Scientist: The target is histone chaperone Asf1, with this sequence: MAKVQLCNVVVLDNPSPFQNPFQFELTFECIEELKEDLEWKMIYVGSAESEEHDQILDTIYVGPIPEGKHMFVFQTYPPDVSKIPVADALGVTVVLLTCAYRGQEFVRVGYFINNEYTEPELKENPPAQPQFDKVVRSILASEPRVSRFKINWDDTETNRQPEGSVMSANNEVGFSEDSQSAMEVM

The starting minibinder is: LKLKEHDYEVIKKGLSPEKLIELVQFPEPDVKEEDFKNIEDPDIEVLEETPDNLRVFVTLLSKDGKTEFILDLEFDKNGKLLHKVVAKRKVR

In silico complex, binder last:
Amino acid sequence: MAKVQLCNVVVLDNPSPFQNPFQFELTFECIEELKEDLEWKMIYVGSAESEEHDQILDTIYVGPIPEGKHMFVFQTYPPDVSKIPVADALGVTVVLLTCAYRGQEFVRVGYFINNEYTEPELKENPPAQPQFDKVVRSILASEPRVSRFKINWDDTETNRQPEGSVMSANNEVGFSEDSQSAMEVM
Amino acid sequence: LKLKEHDYEVIKKGLSPEKLIELVQFPEPDVKEEDFKNIEDPDIEVLEETPDNLRVFVTLLSKDGKTEFILDLEFDKNGKLLHKVVAKRKVR
């Protein structure tokens, strides 16, 4: 039985300028006090063609966590625009939120992002080099893609064999409204 | 704390070095004031301010400059702490 359940994710500051921090308000329940930190990670997937352009935007460690329901805002750096291929700068991209315990990922939430200019002249005549300061980022917060993985939650002397069991993914999908909406995660 | 027209100086006065360490020591019992460069003048970001609610990030920087401790704090209109989460991240 998982000791941590992600209950809700609210996407804040959405839509926003492309280079604004991502701000995800996370609500999770800790069923039993944990002795180690939760590792939360945000990953920007800039290209559907290759994982070479994935960027870890931020990694934070939260804990040790007492039993109960907890809420915090995960505010992350934006992508490094110098590492984004021109061909992938605009249009649809993905951001992933993950949580791991003792090096074992137990939940992953993905969101589609639409990146567009809003100024008519830029939309009609996009420059050869993206002007990221003119790009608006819109996260499709109502359509999260949730995967859960079975892990070893044992806090006693462990060999640190990070083996997340592959679970049936995507069994629980919530809906969220715009910037204040939340995904329900069970 | 009063939520109407909140400002940084009122928040800083309520978040003394001693209070900040008390907040971090649960869950990080081994931390001390000398572990942080900016304990006397922490970085405070207001995330939400309404008549009934104040939510702030307080960022403490480790002495070696490599780790940030982020306190996500929520107060009611009377200054009572409603929620606290302590997060740590490596400075980018």
């Amino acid at each position: 039985m998982a000791k941590v359940q992600l209950c809700n994710v609210v996407v804040l500051d959405n839509p926003s300028p492309f280079q604004n921090p991502f701000q995800f308000e996370l609500t999770f329940e800790c069923i039993e006090e944990l002795k180690e930190d939760l590792e939360w990670k945000m990953i920007y997937v800039g290209s559907a063609e290759s994982e070479e352009h994935d960027q870890i935007l931020d990694t934070i460690y939260v804990g040790p966590i007492p039993e109960g329901k907890h809420m915090f805002v995960f505010q992350t750096y934006p992508p490094d625009v110098s590492k984004i291929p021109v061909a992938d700068a605009l249009g649809v991209t993905v951001v992933l939120l993950t949580c791991a315990y003792r090096g074992q990922e137990f939940v992953r939430v993905g969101y589609f992002i639409n990146n567009e200019y809003t100024e008519p002249e830029l939309k009609e005549n996009p420059p050869a080099q993206p002007q990221f300061d003119k790009v608006v980022r819109s996260i499709l917060a109502s359509e999260p893609r949730v995967s859960r993985f079975k892990i070893n939650w044992d806090d006693t002397e462990t060999n640190r064999q990070p083996e997340g069991s592959v679970m049936s993914a995507n069994n629980e999908v919530g809906f969220s409204e715009d910037s204040q909406s939340a995904m329900e995660v069970m | 704390l009063k939520l109407k027209e909140h400002d940084y100086e009122v928040i800083k006065k309520g978040l003394s070095p001693e209070k900040l360490i008390e907040l971090v020591q649960f869950p990080e019992p081994d931390v001390k004031e000398e572990d942080f460069k900016n304990i006397e003048d922490p970085d405070i970001e207001v995330l939400e301010e309404t008549p009934d609610n104040l939510r702030v990030f307080v960022t403490l920087l480790s002495k070696d400059g490599k780790t940030e401790f982020i306190l996500d704090l929520e107060f009611d209109k009377n200054g009572k702490l409603l929620h606290k989460v302590v997060a740590k991240r490596k400075v980018r």

Colleague: All structures and outcomes here are computed predictions, untested by experiment.

Scientist: The first trial is E45K, on the binder's first strand. What happens?

Colleague: Predicted binding is unchanged, so the starting design remains the incumbent, the best so far. Glu45 and Lys45 both hydrogen-bond to target Gln75, whose neutral amide can partner either charge. Binder Arg55 also gains contact with target Met71.

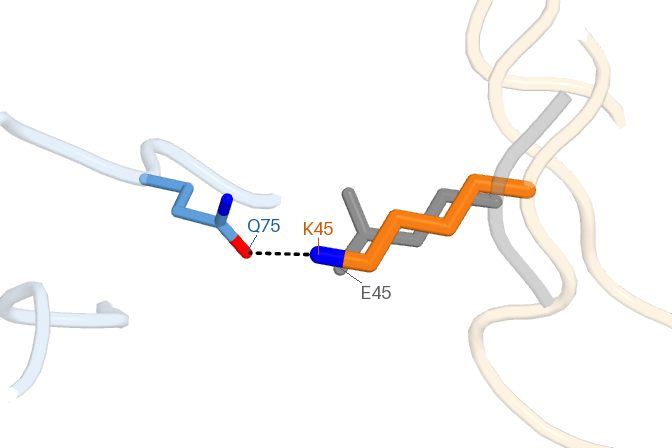
E45K beside target Gln75, with the old side chain gray, the new one orange and the target residue blue. In every panel, a dashed line is a polar contact in that particular model; the discussion ignores those that don't recur across predictions.

Scientist: What about K88L, on the fourth strand?

Colleague: It is predicted to impair binding severely and is dropped. Lys88 forms a salt bridge with target Asp37, lies against target Tyr61 and shares a backbone hydrogen bond with it. The leucine variant cannot be placed reliably, so its contacts are unknown.

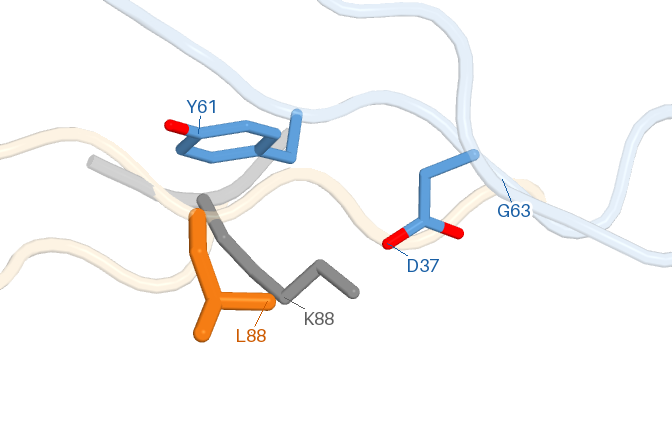
K88L with target Asp37, Tyr61 and Gly63.

Scientist: And K88M, at the same position?

Colleague: That is predicted to be neutral, and the incumbent stays. Met88 retains only the backbone bond to target Tyr61, while binder Arg55 picks up target Met71. The salt bridge therefore seems dispensable, and leucine's problem may be its branched shape.

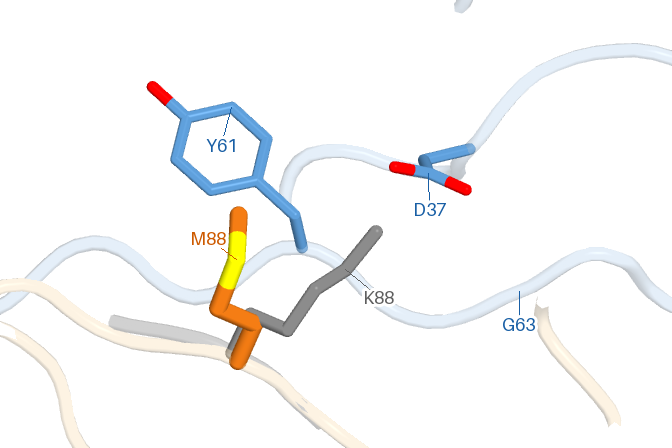
K88M with target Asp37, Tyr61 and Gly63.

Scientist: How does E28F, in a loop, fare with R89Y on the fourth strand?

Colleague: The pair comes out far behind in the prediction and is discarded. Glu28 sits near the like-charged target Asp37. Arg89 makes a salt bridge to target Asp58, rests on target Ile60 and hydrogen-bonds to the backbone of target Gln75. Losing those interactions could be costly, but no dependable arrangement emerges, and neither mutation is isolated.

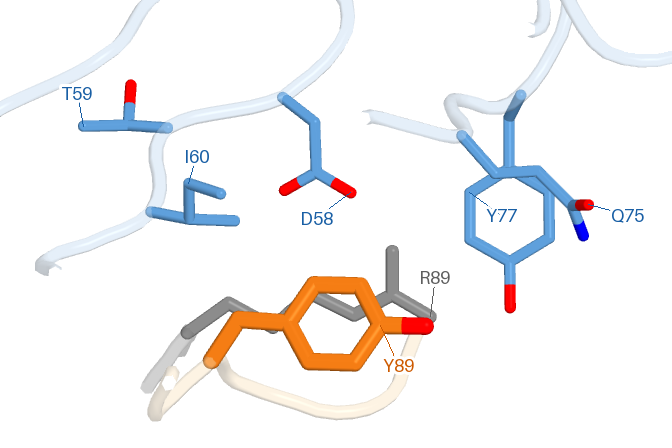
R89Y with target Asp58, Ile60, Gln75 and Tyr77.

Scientist: What does R92F do at the binder's tail?

Colleague: It leaves predicted binding about the same and is not kept. Arg92 touches target Tyr77 and hydrogen-bonds to the backbone of target Leu57, whereas Phe92 finds no lasting partner. Binder Arg89 adds packing against target Asp58. The tail's contacts appear expendable here.

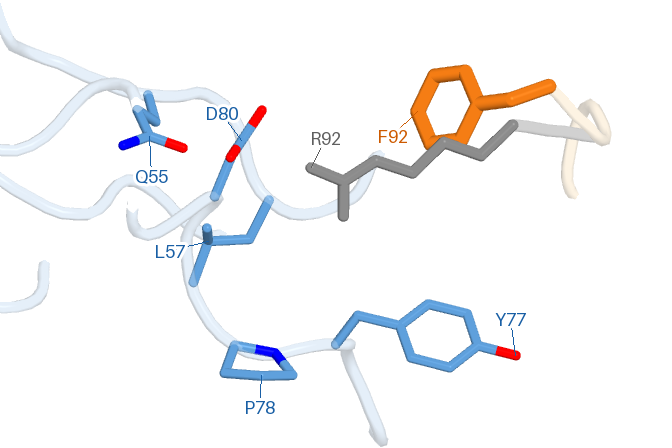
R92F with target Leu57, Tyr77 and Pro78.

Scientist: And R89H alone?

Colleague: Predicted binding is sharply reduced, so Arg89 stays. The variant has no reliable placement. Histidine is shorter and mostly uncharged, so it probably cannot reproduce arginine's reach to both Asp58 and the Gln75 backbone on the target.

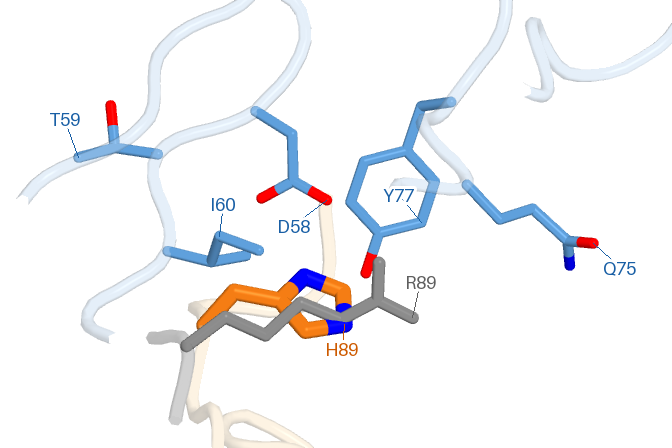
R89H with target Asp58, Ile60 and Gln75.

Scientist: What comes of V86I, on the fourth strand?

Colleague: It is predicted to improve binding and joins the incumbent. Both side chains only graze target Tyr61, Val62 and Gly63. Binder Arg55 gains contact with target Met71, but that also happens in neutral trials, so the contacts leave this gain unexplained.

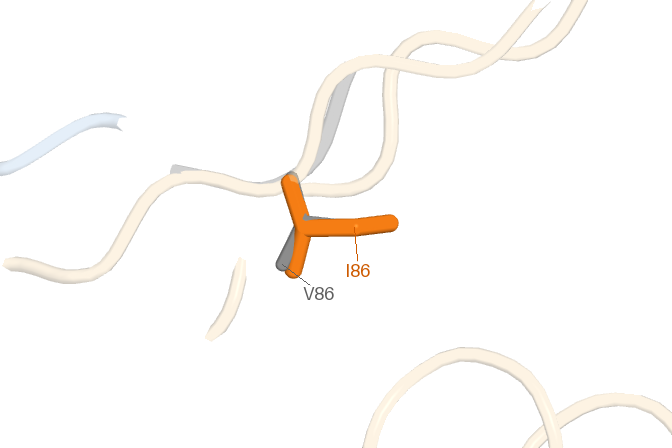
V86I, with no target residue near enough to draw.

Scientist: What about E45R, on the first strand?

Colleague: This comes out ahead in the prediction and is carried forward. In the incumbent, Glu45 only brushes target Gln75, while Arg45 hydrogen-bonds to both target Gln23 and Gln75. Arginine's broad, donor-rich tip may span the two amides in a way lysine does not. Binder Arg89 also gains a hydrogen bond to target Tyr77.

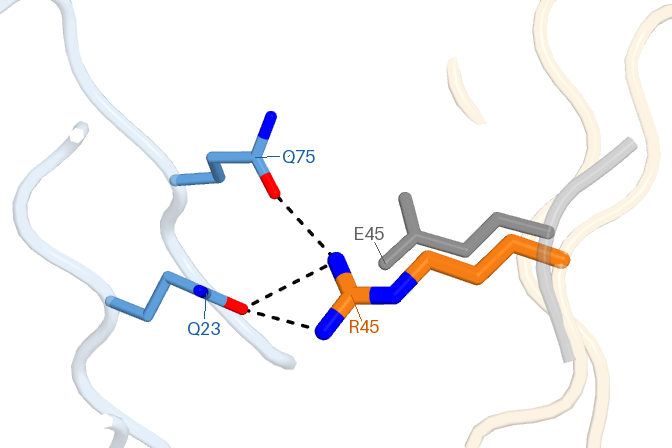
E45R with target Gln23 and Gln75.

Scientist: How does K88W compare?

Colleague: It is predicted to diminish binding, so Lys88 remains. Trp88 trades the salt bridge to target Asp37 for a hydrogen bond, keeps the backbone bond to target Tyr61 and leans on that residue. Binder Arg89 loses its hydrogen bond to target Tyr77. This position may prefer a slender, flexible chain to a bulky ring.

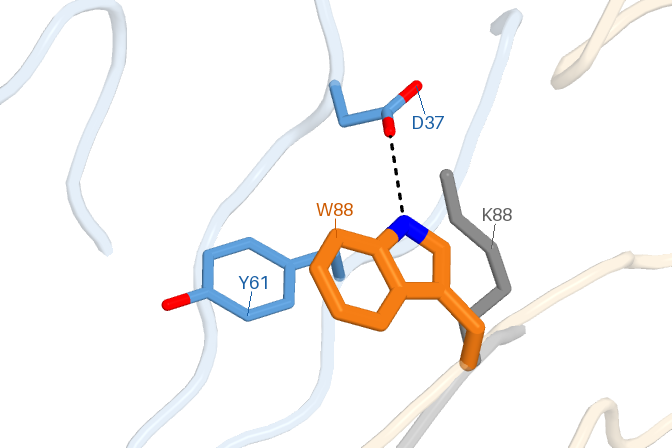
K88W with target Asp37 and Tyr61.

Scientist: Suppose the fourth strand takes A87L and R89Y together?

Colleague: They are predicted to be strongly deleterious and are dropped. Ala87 nestles against target Ile60 and Val62, and Arg89 engages target Asp58, Ile60, Gln75 and Tyr77. The variant's placement is uncertain. Losing arginine fits the earlier setbacks, though leucine may contribute.

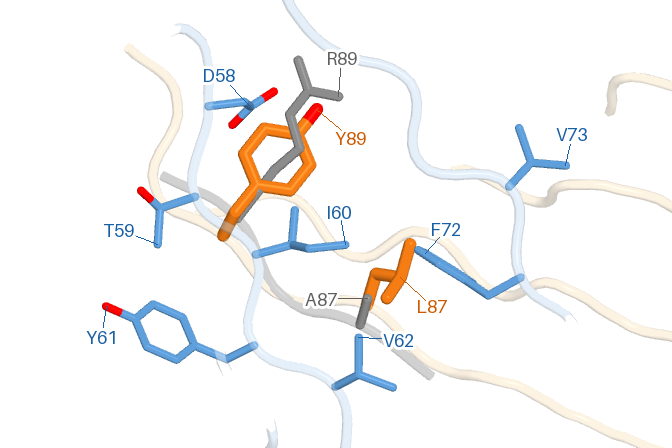
A87L and R89Y laid onto the earlier design's pose, with target Asp58, Ile60, Val62 and Phe72.

Scientist: What about P27K, in the second helix?

Colleague: It is predicted to boost binding greatly and enters the incumbent. Pro27 simply rests against target Pro64. Lys27 keeps that contact and reaches further along the target, forming a salt bridge with Asp37, touching Gly63 and hydrogen-bonding to the backbones of Tyr61 and Gly63. Its long chain and charged tip plausibly suit this acid and the nearby carbonyls. Meanwhile, binder Lys88 loses its salt bridge, and binder Arg89 its hydrogen bond to target Tyr77.

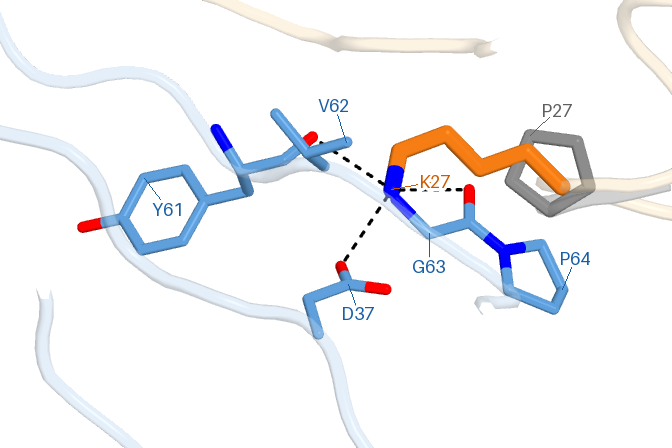
P27K with target Asp37, Tyr61, Gly63 and Pro64.

Scientist: And if R45E restores the original glutamate?

Colleague: Predicted binding is essentially unchanged, and the incumbent keeps Arg45. Glu45 gives up the hydrogen bonds to target Gln23 and Gln75, only skimming the latter. Perhaps those bonds matter less once Lys27 is present.

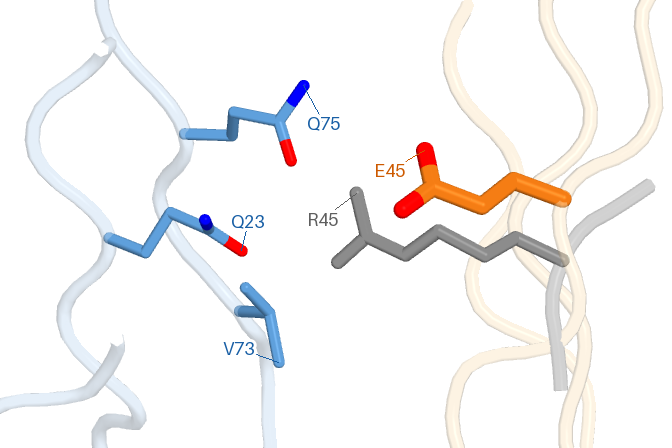
R45E with target Gln23, Val73 and Gln75.

Scientist: How about F26E in the second helix, with F57Q on the second strand?

Colleague: The pair is predicted to be beneficial, and both are kept. Phe26 lies against target Pro64, which Glu26 hardly reaches. Phe57 rests on target Val73, whereas Gln57 hydrogen-bonds to its backbone. An amide suits exposed strand backbone, but the gain cannot be assigned to either mutation alone.

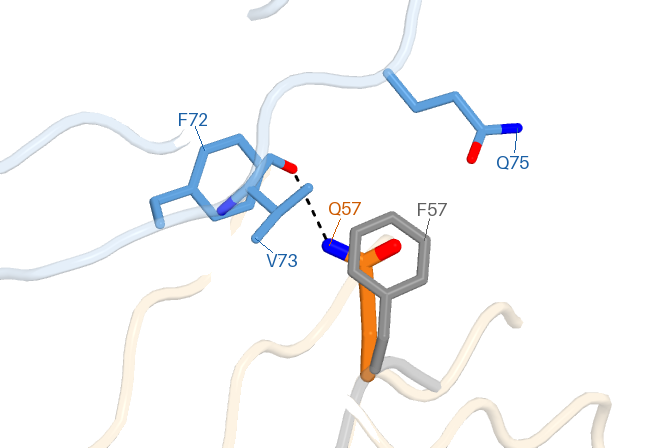
F57Q with target Phe72, Val73 and Gln75.

Scientist: What follows from L47I and K90N, on the first and fourth strands?

Colleague: They come out level in the prediction, so the incumbent stands. Either hydrophobic side chain at 47 covers target Val73, and position 90 stays peripheral. Binder Arg92 gains a hydrogen bond to the backbone of target Ile56, while binder Arg89 loses its bond to target Gln75.

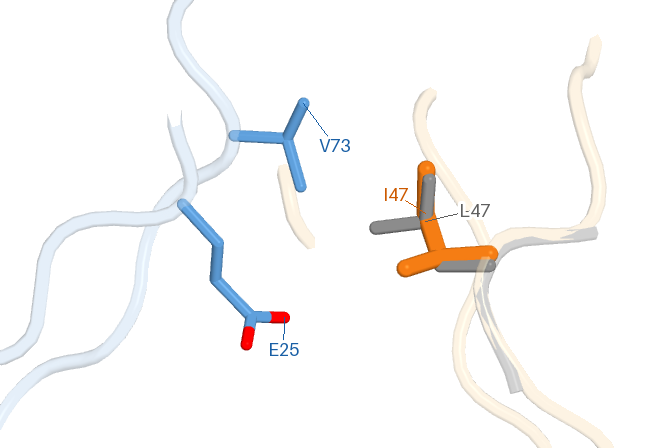
L47I with target Glu25 and Val73.

Scientist: And A87V, on the fourth strand?

Colleague: It is predicted to be neutral, and alanine stays. Ala87 now contacts target Val62 and Phe72, and Val87 adds target Ile60. This hydrophobic patch seems to accept a slightly larger side chain without rewarding it.

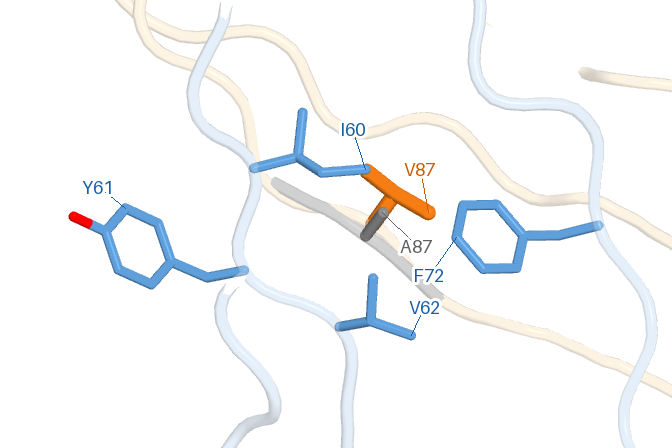
A87V with target Ile60, Val62 and Phe72.

Scientist: What about I86H on that strand, with R92M in the tail?

Colleague: Together they are predicted to impair binding greatly, and neither is kept. His86 preserves Ile86's backbone hydrogen bond with target Gly63. Met92 still touches target Tyr77 but loses Arg92's hydrogen bonds to it and to the backbone of target Pro78. Binder His83 gains contacts with target Lys69 and His70. The earlier tolerance of R92F casts suspicion on His86, but the tail's contacts have since changed, so the cause is unresolved.

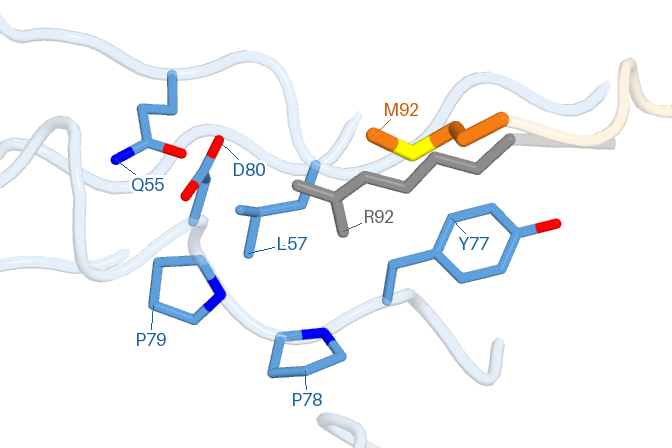
R92M with target Tyr77, Pro78 and Pro79.

Scientist: How do K27M and E28Q do, in the second helix and adjoining loop?

Colleague: Predicted binding holds steady, as does the incumbent. Met27 replaces lysine's salt bridge and hydrogen bonds with packing along target Tyr61, Val62 and Gly63. Neither residue at 28 has a stable partner, and binder Ala87 loses contact with target Val62. Reach may matter more than charge at 27, although the pairing leaves that uncertain.

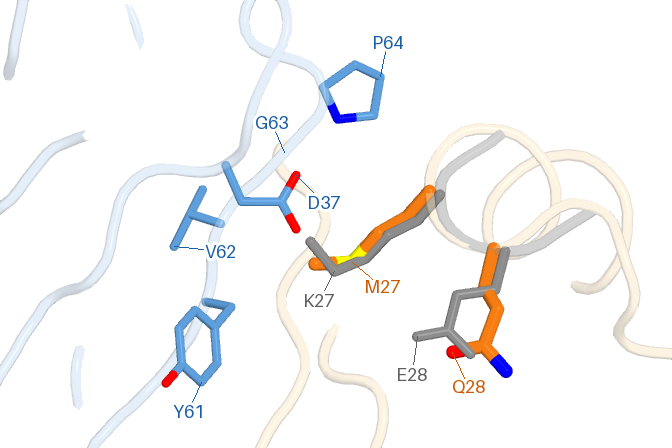
K27M and E28Q with target Asp37, Tyr61, Val62 and Gly63.

Scientist: What does K90E do on the fourth strand?

Colleague: The charge reversal is predicted to be neutral and is not adopted. Lys90 only skims target Asp58, Thr59 and Tyr77, and Glu90 just Thr59, probably too lightly for charge to matter.

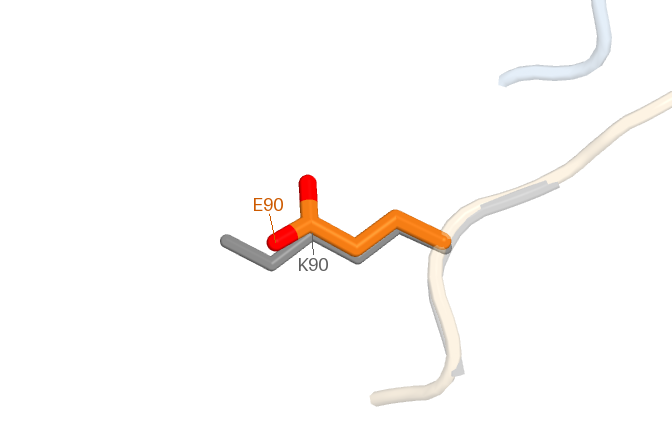
K90E, with no target residue near enough to draw.

Scientist: Which design is best overall?

Colleague: The incumbent carrying F26E, P27K, E45R, F57Q and V86I comes out far ahead of the start in the prediction, with a confidently modelled interface. Its sequence is: LKLKEHDYEVIKKGLSPEKLIELVQEKEPDVKEEDFKNIEDPDIRVLEETPDNLRVQVTLLSKDGKTEFILDLEFDKNGKLLHKVIAKRKVR

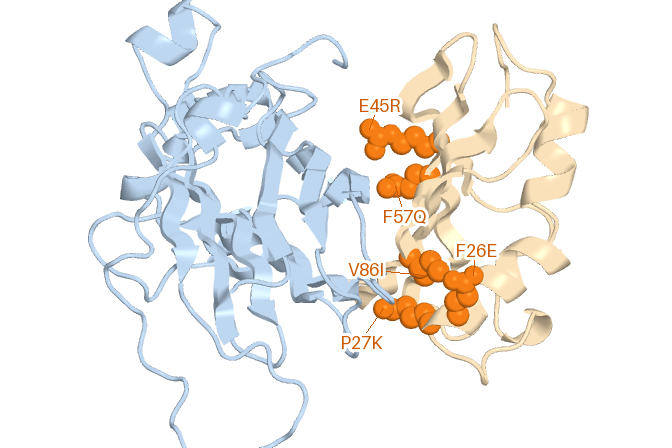
The final complex, with the target pale blue, the binder pale orange and side chains that differ from the start as orange spheres.

Scientist: So what does this target want from a binder?

Colleague: The predictions favor a binder strand whose backbone pairs with target Gly63 and Tyr61 through positions 86 and 88. Along it, they prefer isoleucine to valine at 86, accept small hydrophobic residues at 87, and suit flexible, unbranched lysine or methionine at 88. Arg89 appears central, linking target Asp58, Ile60, Gln75 and Tyr77.

They also favor a long side chain at 27, such as lysine, reaching the target around Tyr61 and Gly63. Binder Ile70, Val85 and Leu47 supply hydrophobic cover for target Phe72 and Val73, while binder Gln57 and Asp72 hydrogen-bond to the Val73 backbone. Binder Arg55 pairs with target Glu25, and binder Arg45 reaches the two glutamines, though its benefit depends on context. Position 90 appears tolerant.

The predictions argue against replacing Arg89, placing leucine or tryptophan at 88, leaving proline at 27, or combining His86 with Met92.